Design review of a minibinder against the DnaA helix-turn-helix protein

The site on this target, a DnaA helix-turn-helix protein from Hyphomicrobiales, posed a problem of mixed chemistry. Its helices presented leucine, isoleucine, valine and methionine among polar and charged side chains, so a binder had to cover greasy surface without burying polar groups unpartnered. All structures and binding effects described here were computed, not measured.

Target sequence: MSDRHVSFDMVVHAVCAVSGRSRLEIFHDDKGPVELQQLRQLCWWLARKVTPLSFPVIGQLSRGRHHASVIHGVDKIEELRRVSPQFRQQTDAIMGTLLALERAGIHRLAESADPLATARRIMAAPEREATRVPVADIVAMSRLIVELLGEDDSPTPSPLSSQMEQSDAA

Starting binder, with three helices and 73 residues: SDFFSDFLGFDDEGLSEEEKRERRAERLIRFSKNLVEAEGNPEEELRAVIKLHAYIALVPEGLEAVLERIERR

Predicted starting complex, target first:
């Protein structure tokens, strides 16, 4: 396992995670609706930014698509980023997260395991700090949040749910 | 296009500012739970880390709301 390189699979997982779409939808054989086309193109753009993969290799990994389609898709994403500050911000965040994953093995020893301090550092300068946060600190923050606040979202036990556990004792 | 409308909370229009703040905190808590529960499943863990990291970057008000809840305890 390379601890310094983002893979195409990681790029696709990132786009799936933030879009709610599956890999099968994004890389269906058909061109599909514009929304899925744009997500596919976003995968290509991210791969060109965060992996060493060539356009032809990206095409091969995209169910055998021709590299000219990949080049065109990357150009379309660059155009969207230029004309939409919101889209630029969103794609920068995804790219930053992928780059943070790439650095995880390099930066683990240099980062504090104090997740509350990390959260406060982010809030002091969110635009600068949020995309720089190491993955290990994100994981530590998630554990702290769940430990301290996870029970606040617990549903009130319903009488029916509790009684179902008891009623099986015949 | 609003690829990311679910976790950015665009569906929260019409709610008061207090209700929006509460929804942002709840999203962050839910994404944190998903990451903790994904431990031991590398594919799910990767997706959950990306989602939580991106949410914090795009919606810093969510982390602000969570920190305020933590500090009131």
């Amino acid at each position: 396992m390379s601890d310094r390189h983002v893979s195409f699979d990681m790029v696709v997982h990132a786009v799936c995670a933030v879009s709610g779409r599956s890999r099968l939808e994004i890389f269906h054989d058909d061109k599909g609706p514009v929304e899925l086309q744009q997500l596919r193109q976003l995968c290509w753009w991210l791969a060109r930014k965060v992996t060493p993969l060539s356009f032809p290799v990206i095409g091969q990994l995209s169910r055998g698509r021709h590299h000219a389609s990949v080049i065109h898709g990357v150009d379309k994403i660059e155009e969207l980023r230029r004309v939409s500050p919101q889209f630029r911000q969103q794609t920068d965040a995804i790219m930053g997260t992928l780059l943070a994953l790439e650095r995880a093995g390099i930066h683990r020893l240099a980062e504090s395991a104090d997740p509350l301090a990390t959260a406060r550092r982010i809030m002091a300068a969110p635009e600068r700090e949020a995309t720089r946060v190491p993955v290990a600190d994100i994981v530590a923050m998630s554990r702290l949040i769940v430990e301290l606040l996870g029970e606040d979202d617990s549903p009130t036990p319903s009488p029916l749910s509790s009684q179902m556990e008891q009623s099986d004792a015949a | 296009s609003d690829f990311f409308s679910d976790f950015l909370g665009f569906d929260d229009e019409g709610l008061s500012e207090e209700e929006k703040r509460e929804r942002r905190a709840e999203r962050l808590i839910r994404f944190s739970k998903n990451l903790v529960e994904a431990e031991g499943n590398p594919e799910e863990e990767l997706r959950a880390v990306i989602k939580l990291h991106a949410y914090i970057a795009l919606v810093p008000e969510g982390l602000e709301a969570v920190l305020e809840r933590i500090e009131r305890r």

Each trial applied mutations to the best design so far, called the template.

Trial 1 changed F to S at position 4 and H to E at position 53. The phenylalanine had rested on target V18, Q90 and I94, while the histidine lay against target T97 and I138 and hydrogen-bonded to the A130 backbone. The predicted effect on binding was unfavorable. Serine found no lasting partner and glutamate only grazed the target, so either loss could have been responsible.

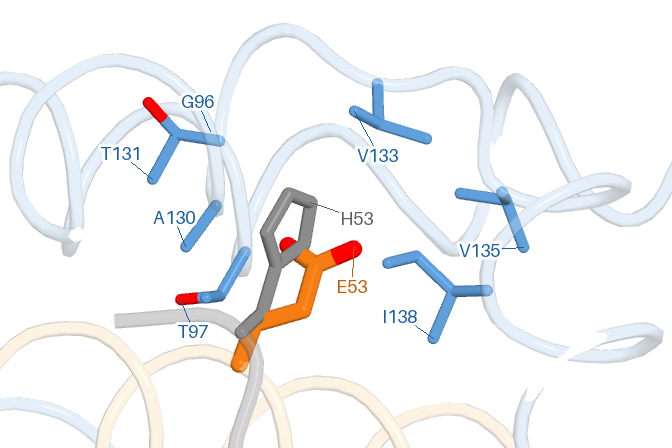
H to E at position 53 near target T97, A130 and I138, with the old side chain gray, the new one orange and target residues blue. The close-ups each come from a single predicted structure, whose polar contacts are dashed; a bond that most other predictions lack is treated as absent in the text.

Trial 2 changed F to N at position 7, A to S at position 54 and I to V at position 70. Binder F7 had touched target V18, A54 had brushed target V18 and T97, and I70 had met target L148 and L149. On balance, predicted binding was about the same, and the template stayed. Asparagine lay against target S19, serine remained marginal and valine kept both leucine contacts, suggesting that little of value had been removed.

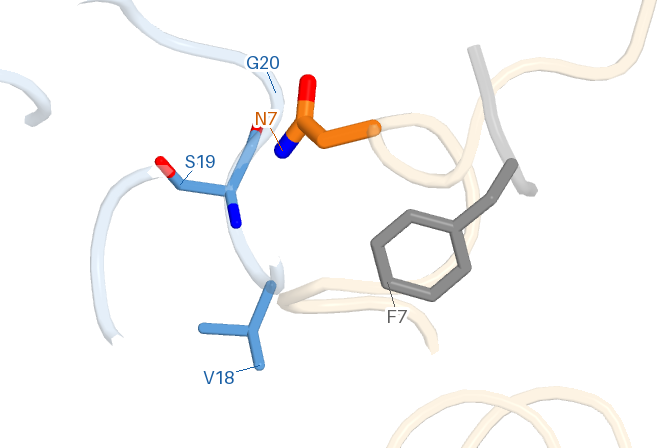
F to N at position 7 near target V18 and S19, with the old binder overlaid on the new pose.

Trial 3 changed I to Q at position 29, beside target L149, and P to F at position 60, beside target P126. The modelled interface was worse than the template's. Glutamine hydrogen-bonded to the target L149 backbone and phenylalanine added target M123, but binder K33 lost its contacts with target V146 and G150, which may have outweighed those gains.

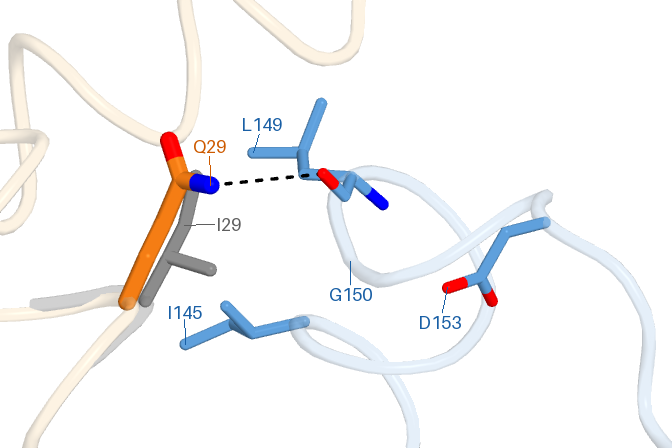
I to Q at position 29 near target I145, L149 and G150.

Trial 4 paired F to S at position 4 with L to D at position 63. The phenylalanine had covered target V18, Q90 and I94, and the leucine, in the third helix, had sat among target A119, I122, M123 and M141. The computed verdict was strongly unfavorable. Both new residues barely reached the target, and the binder shifted. Since trial 1 shared the serine, the larger penalty probably reflected placing a carboxylate in a nonpolar patch.

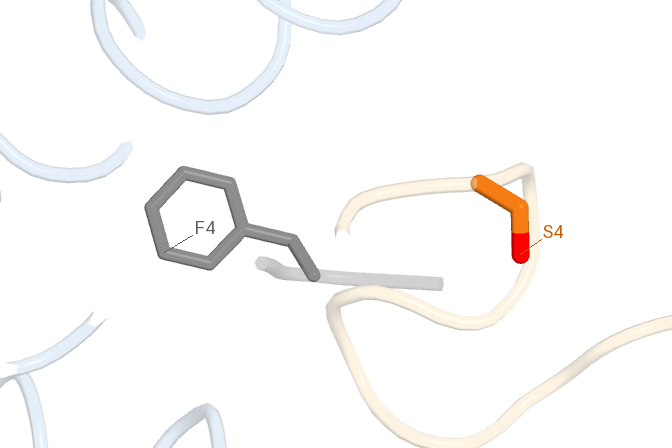
F to S at position 4, with the old binder overlaid on the new pose.

Trial 5 changed E to V at position 39, E to D at position 43 and R to V at position 73. The old residues had, respectively, grazed target R143, leaned on H13, and touched L148 while hydrogen-bonding to its backbone. The upshot was essentially unchanged predicted binding, and the template was retained. Aspartate lost contact and both valines only skimmed the target, so the original contacts were perhaps peripheral.

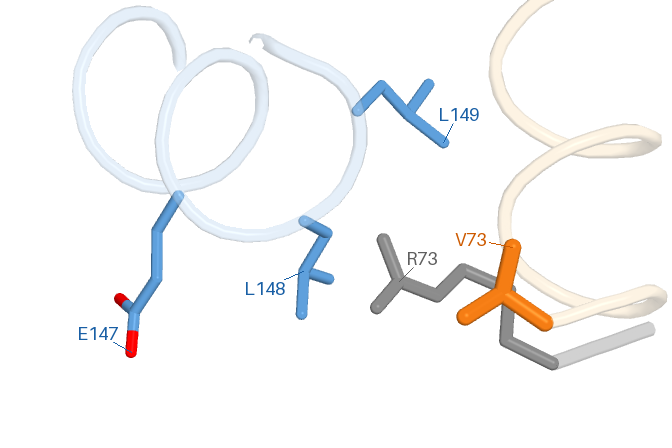
R to V at position 73 near target L148 and L149.

Trial 6 changed A to L at position 54 and L to F at position 58, both in the second helix. The alanine had scarcely reached target V18 and T97, and the leucine had touched target Q90 and A93. The interface was predicted to be better than the template's, and both mutations were carried forward. Binder L54 now packed against target V18, I94 and T97, while F58 added target V18 and I94 to the earlier contacts. The larger side chains probably filled spare room on one hydrophobic patch, though their contributions were not separated.

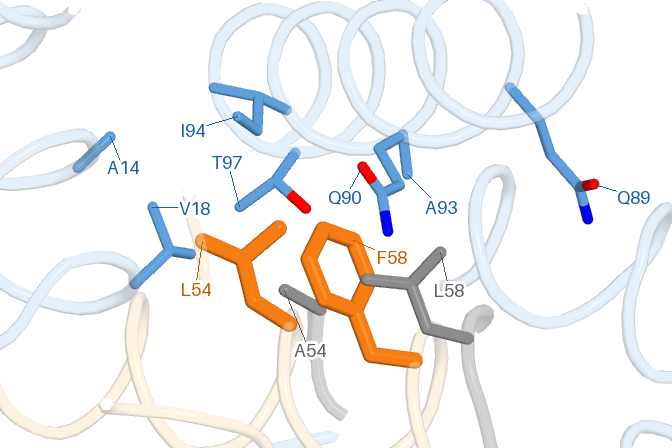
A to L at position 54 and L to F at position 58 near target V18, A93, I94 and T97.

Trial 7 changed V to S at position 36, I to F at position 50 and P to I at position 60. The valine had contacted target S142, R143 and V146, the isoleucine A14 and L101, and the proline P126. The prediction for binding was unfavorable. Phenylalanine added target T97 and L98, and the new isoleucine added M123, but serine barely reached V146. Lost packing at 36, crowding at 50 or removal of the proline could each have contributed.

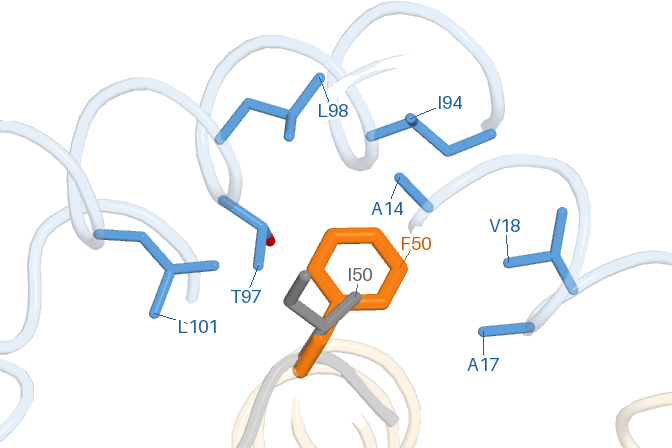
I to F at position 50 near target A14, T97, L98 and L101.

Trial 8 changed D to S at position 6, R to K at position 23 and L to E at position 46. The aspartate had brushed target S19, the arginine had no stable partner, and the leucine had touched target M10 and L101. The net result was improved predicted binding, and this design became the template. Serine and lysine behaved like their predecessors, glutamate kept only target M10, and binder V49 moved from target I138 to V135. These contacts did not explain the gain.

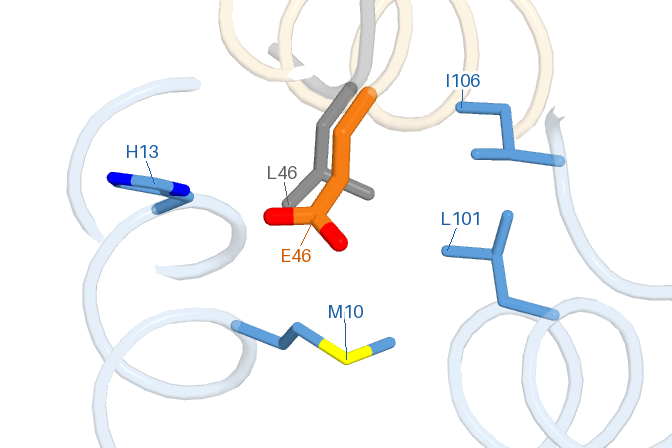
L to E at position 46 near target M10, H13 and L101.

Trial 9 changed F to V at position 7, H to N at position 53 and E to M at position 64. Binder F7 had touched target V18, and E64 target M123. In this template the histidine lay against target T97, T131 and I138, hydrogen-bonding to T97 and the V133 backbone. The modelled interface was far worse than the template's. Valine and methionine kept the old partners, but asparagine lost both hydrogen bonds and much of the packing, bonding instead to the target A130 backbone. That made the missing ring the likeliest cause.

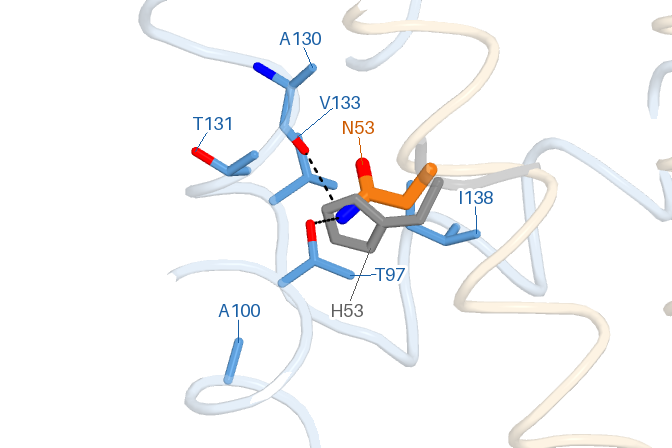
H to N at position 53 near target T97, A130 and V133.

Trial 10 changed E to Q at position 26 and F to Y at position 31, first-helix sites with no persistent target contact. The computed effect on binding was neutral, and neither mutation was kept. Glutamine stayed clear and tyrosine only grazed target D168, consistent with positions outside the main interface.

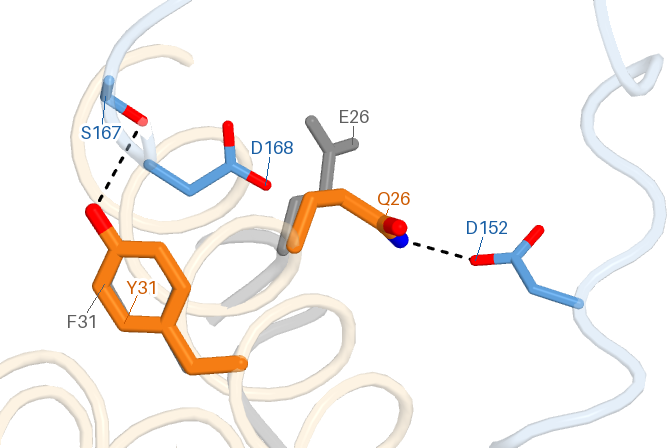
E to Q at position 26 and F to Y at position 31, with target D152, S167 and D168.

Trial 11 changed V to N at position 36, against target S142, R143 and V146, and E to D at position 71, salt-bridged to target R120. Overall, predicted binding hardly moved, and the template stood. Aspartate preserved the bridge. Asparagine hydrogen-bonded to target S142 and, unlike the earlier serine, still lay against R143 and V146, suggesting that this partly polar patch accepted a polar residue of sufficient size.

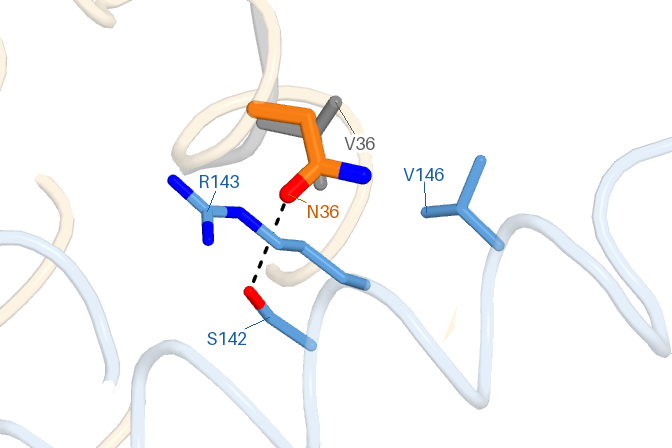
V to N at position 36 near target S142, R143 and V146.

Trial 12 changed A to R at position 57 and F to Y at position 58. The alanine had lightly touched target A93, A130 and T131, and the phenylalanine had covered target V18, Q90, A93 and I94. The predicted interface fell far below the template's. Arginine pressed against the alanine's neighbors, while tyrosine hydrogen-bonded to the target Q90 backbone and left V18 and I94. The hydroxyl may have drawn the ring off its hydrophobic seat, although arginine's bulk could also have interfered.

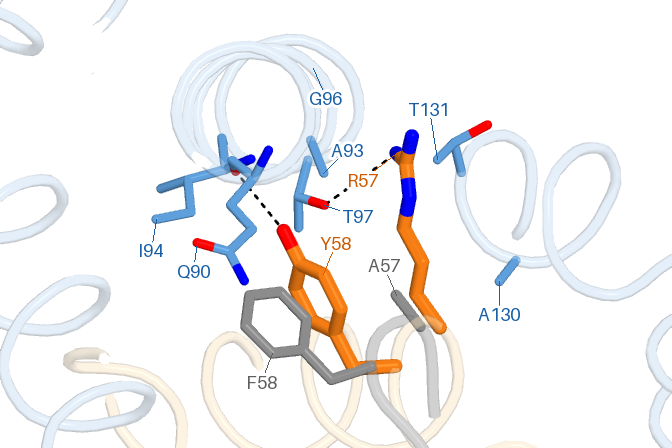
A to R at position 57 and F to Y at position 58 near target Q90, A93, A130 and T131.

Trial 13 changed R to K at position 24, E to Q at position 26 and H to K at position 53. Only the histidine had steadily engaged the target, at T97, T131, V133 and I138. The call on predicted binding was unfavorable. Binder K53 hydrogen-bonded to the backbone of target T131 and V133 but lost the T97 hydrogen bond and the I138 contact. With the other two positions barely involved, a flexible, charged chain seemed a poor substitute for the ring.

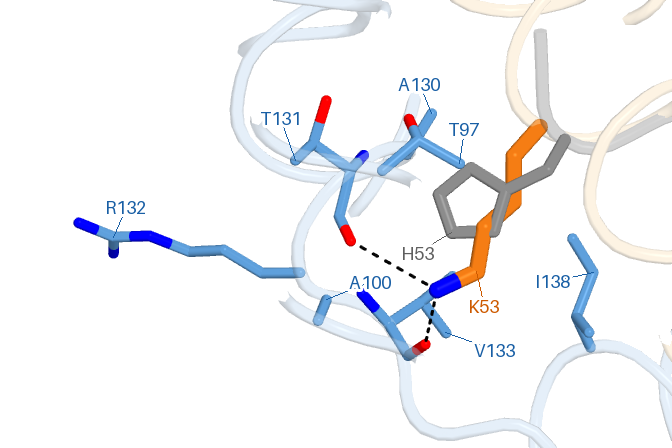
H to K at position 53 near target T97, T131, V133 and I138.

Trial 14 changed L to I at position 52, against target I138, and P to L at position 60, against target P126. The outcome was poorer predicted binding. Both contacts survived and the new leucine added target M123, yet binder H53 lost its bond to target V133 and binder I56 left target I122. Isoleucine's branching near the backbone, or the missing proline, may have altered how the helices sat.

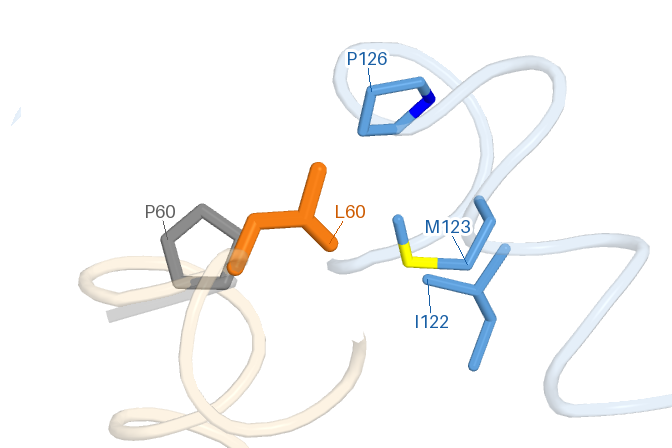
P to L at position 60 near target I122, M123 and P126.

Trial 15 changed E to K at position 45, which had no regular target partner, and L to F at position 54, which sat among target A14, V18, I94 and T97. The computed interface was much worse than the template's. Lysine brushed target V139, and phenylalanine extended to target L98 and L101. However, binder F4 and F7 left target V18, and H53 lost its bond to target V133, suggesting that the ring was too large and displaced its neighbors.

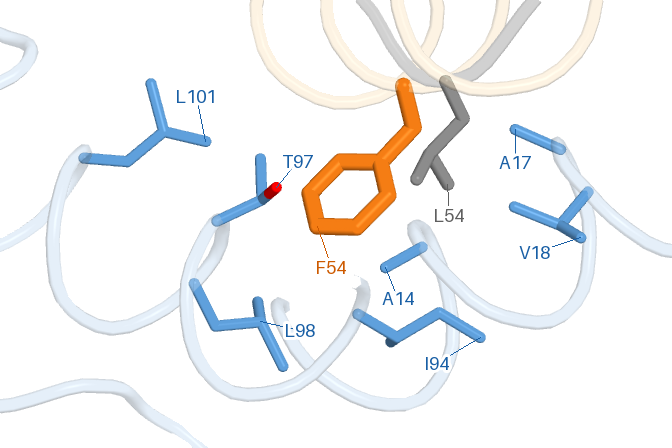
L to F at position 54 near target V18, I94, L98 and L101.

Trial 16 changed R to E at position 47, F to L at position 58 and L to A at position 63. The arginine had leaned on target H13, the phenylalanine on V18, Q90, A93 and I94, and the leucine on A119, I122 and M123. The expected effect on binding was strongly unfavorable. Glutamate and alanine scarcely reached the target, and the new leucine missed target V18 and I94. Thinning two hydrophobic patches at once probably accounted for much of the decline.

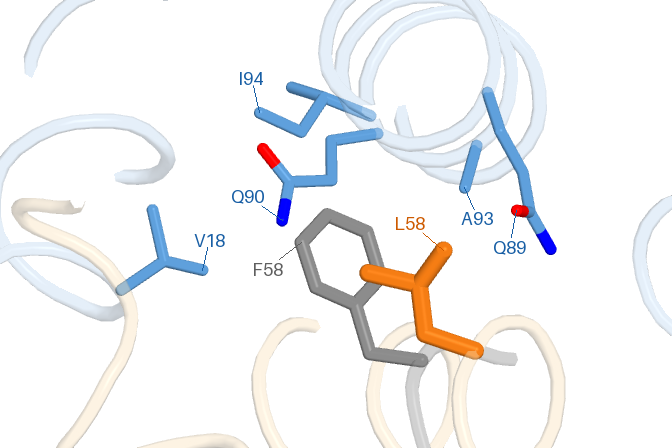
F to L at position 58 near target V18, Q90, A93 and I94.

The best design came from trial 8. It carried S6, K23, E46, L54 and F58, was predicted to be far better than the start, and had a confidently modelled interface.

Final sequence: SDFFSSFLGFDDEGLSEEEKREKRAERLIRFSKNLVEAEGNPEEEERAVIKLHLYIAFVPEGLEAVLERIERR

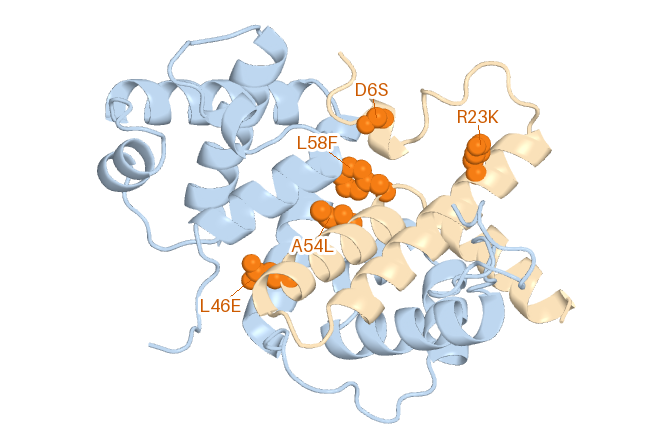
The final complex, with the target pale blue, the binder pale orange and side chains that differ from the start as orange spheres.

The predictions favored well-fitted hydrophobic side chains on two patches: binder L54 and F58, alongside F4, over target V18 and I94, and binder L63 against target A119, I122 and M123. They also favored histidine at 53, which combined packing with hydrogen bonds to target T97 and V133, and proline at 60. They tolerated asparagine at 36, valine at 70 and a shorter acid at 71 facing target R120.

The changes to avoid were serine at 4, a small or charged residue at 63, phenylalanine at 54, tyrosine at 58 together with arginine at 57, bulky hydrophobic residues at 60, and glutamate, asparagine or lysine at 53. Because mutations always came in groups, these preferences remained inferences. Added contacts repeatedly failed to improve predicted binding when existing ones were disturbed.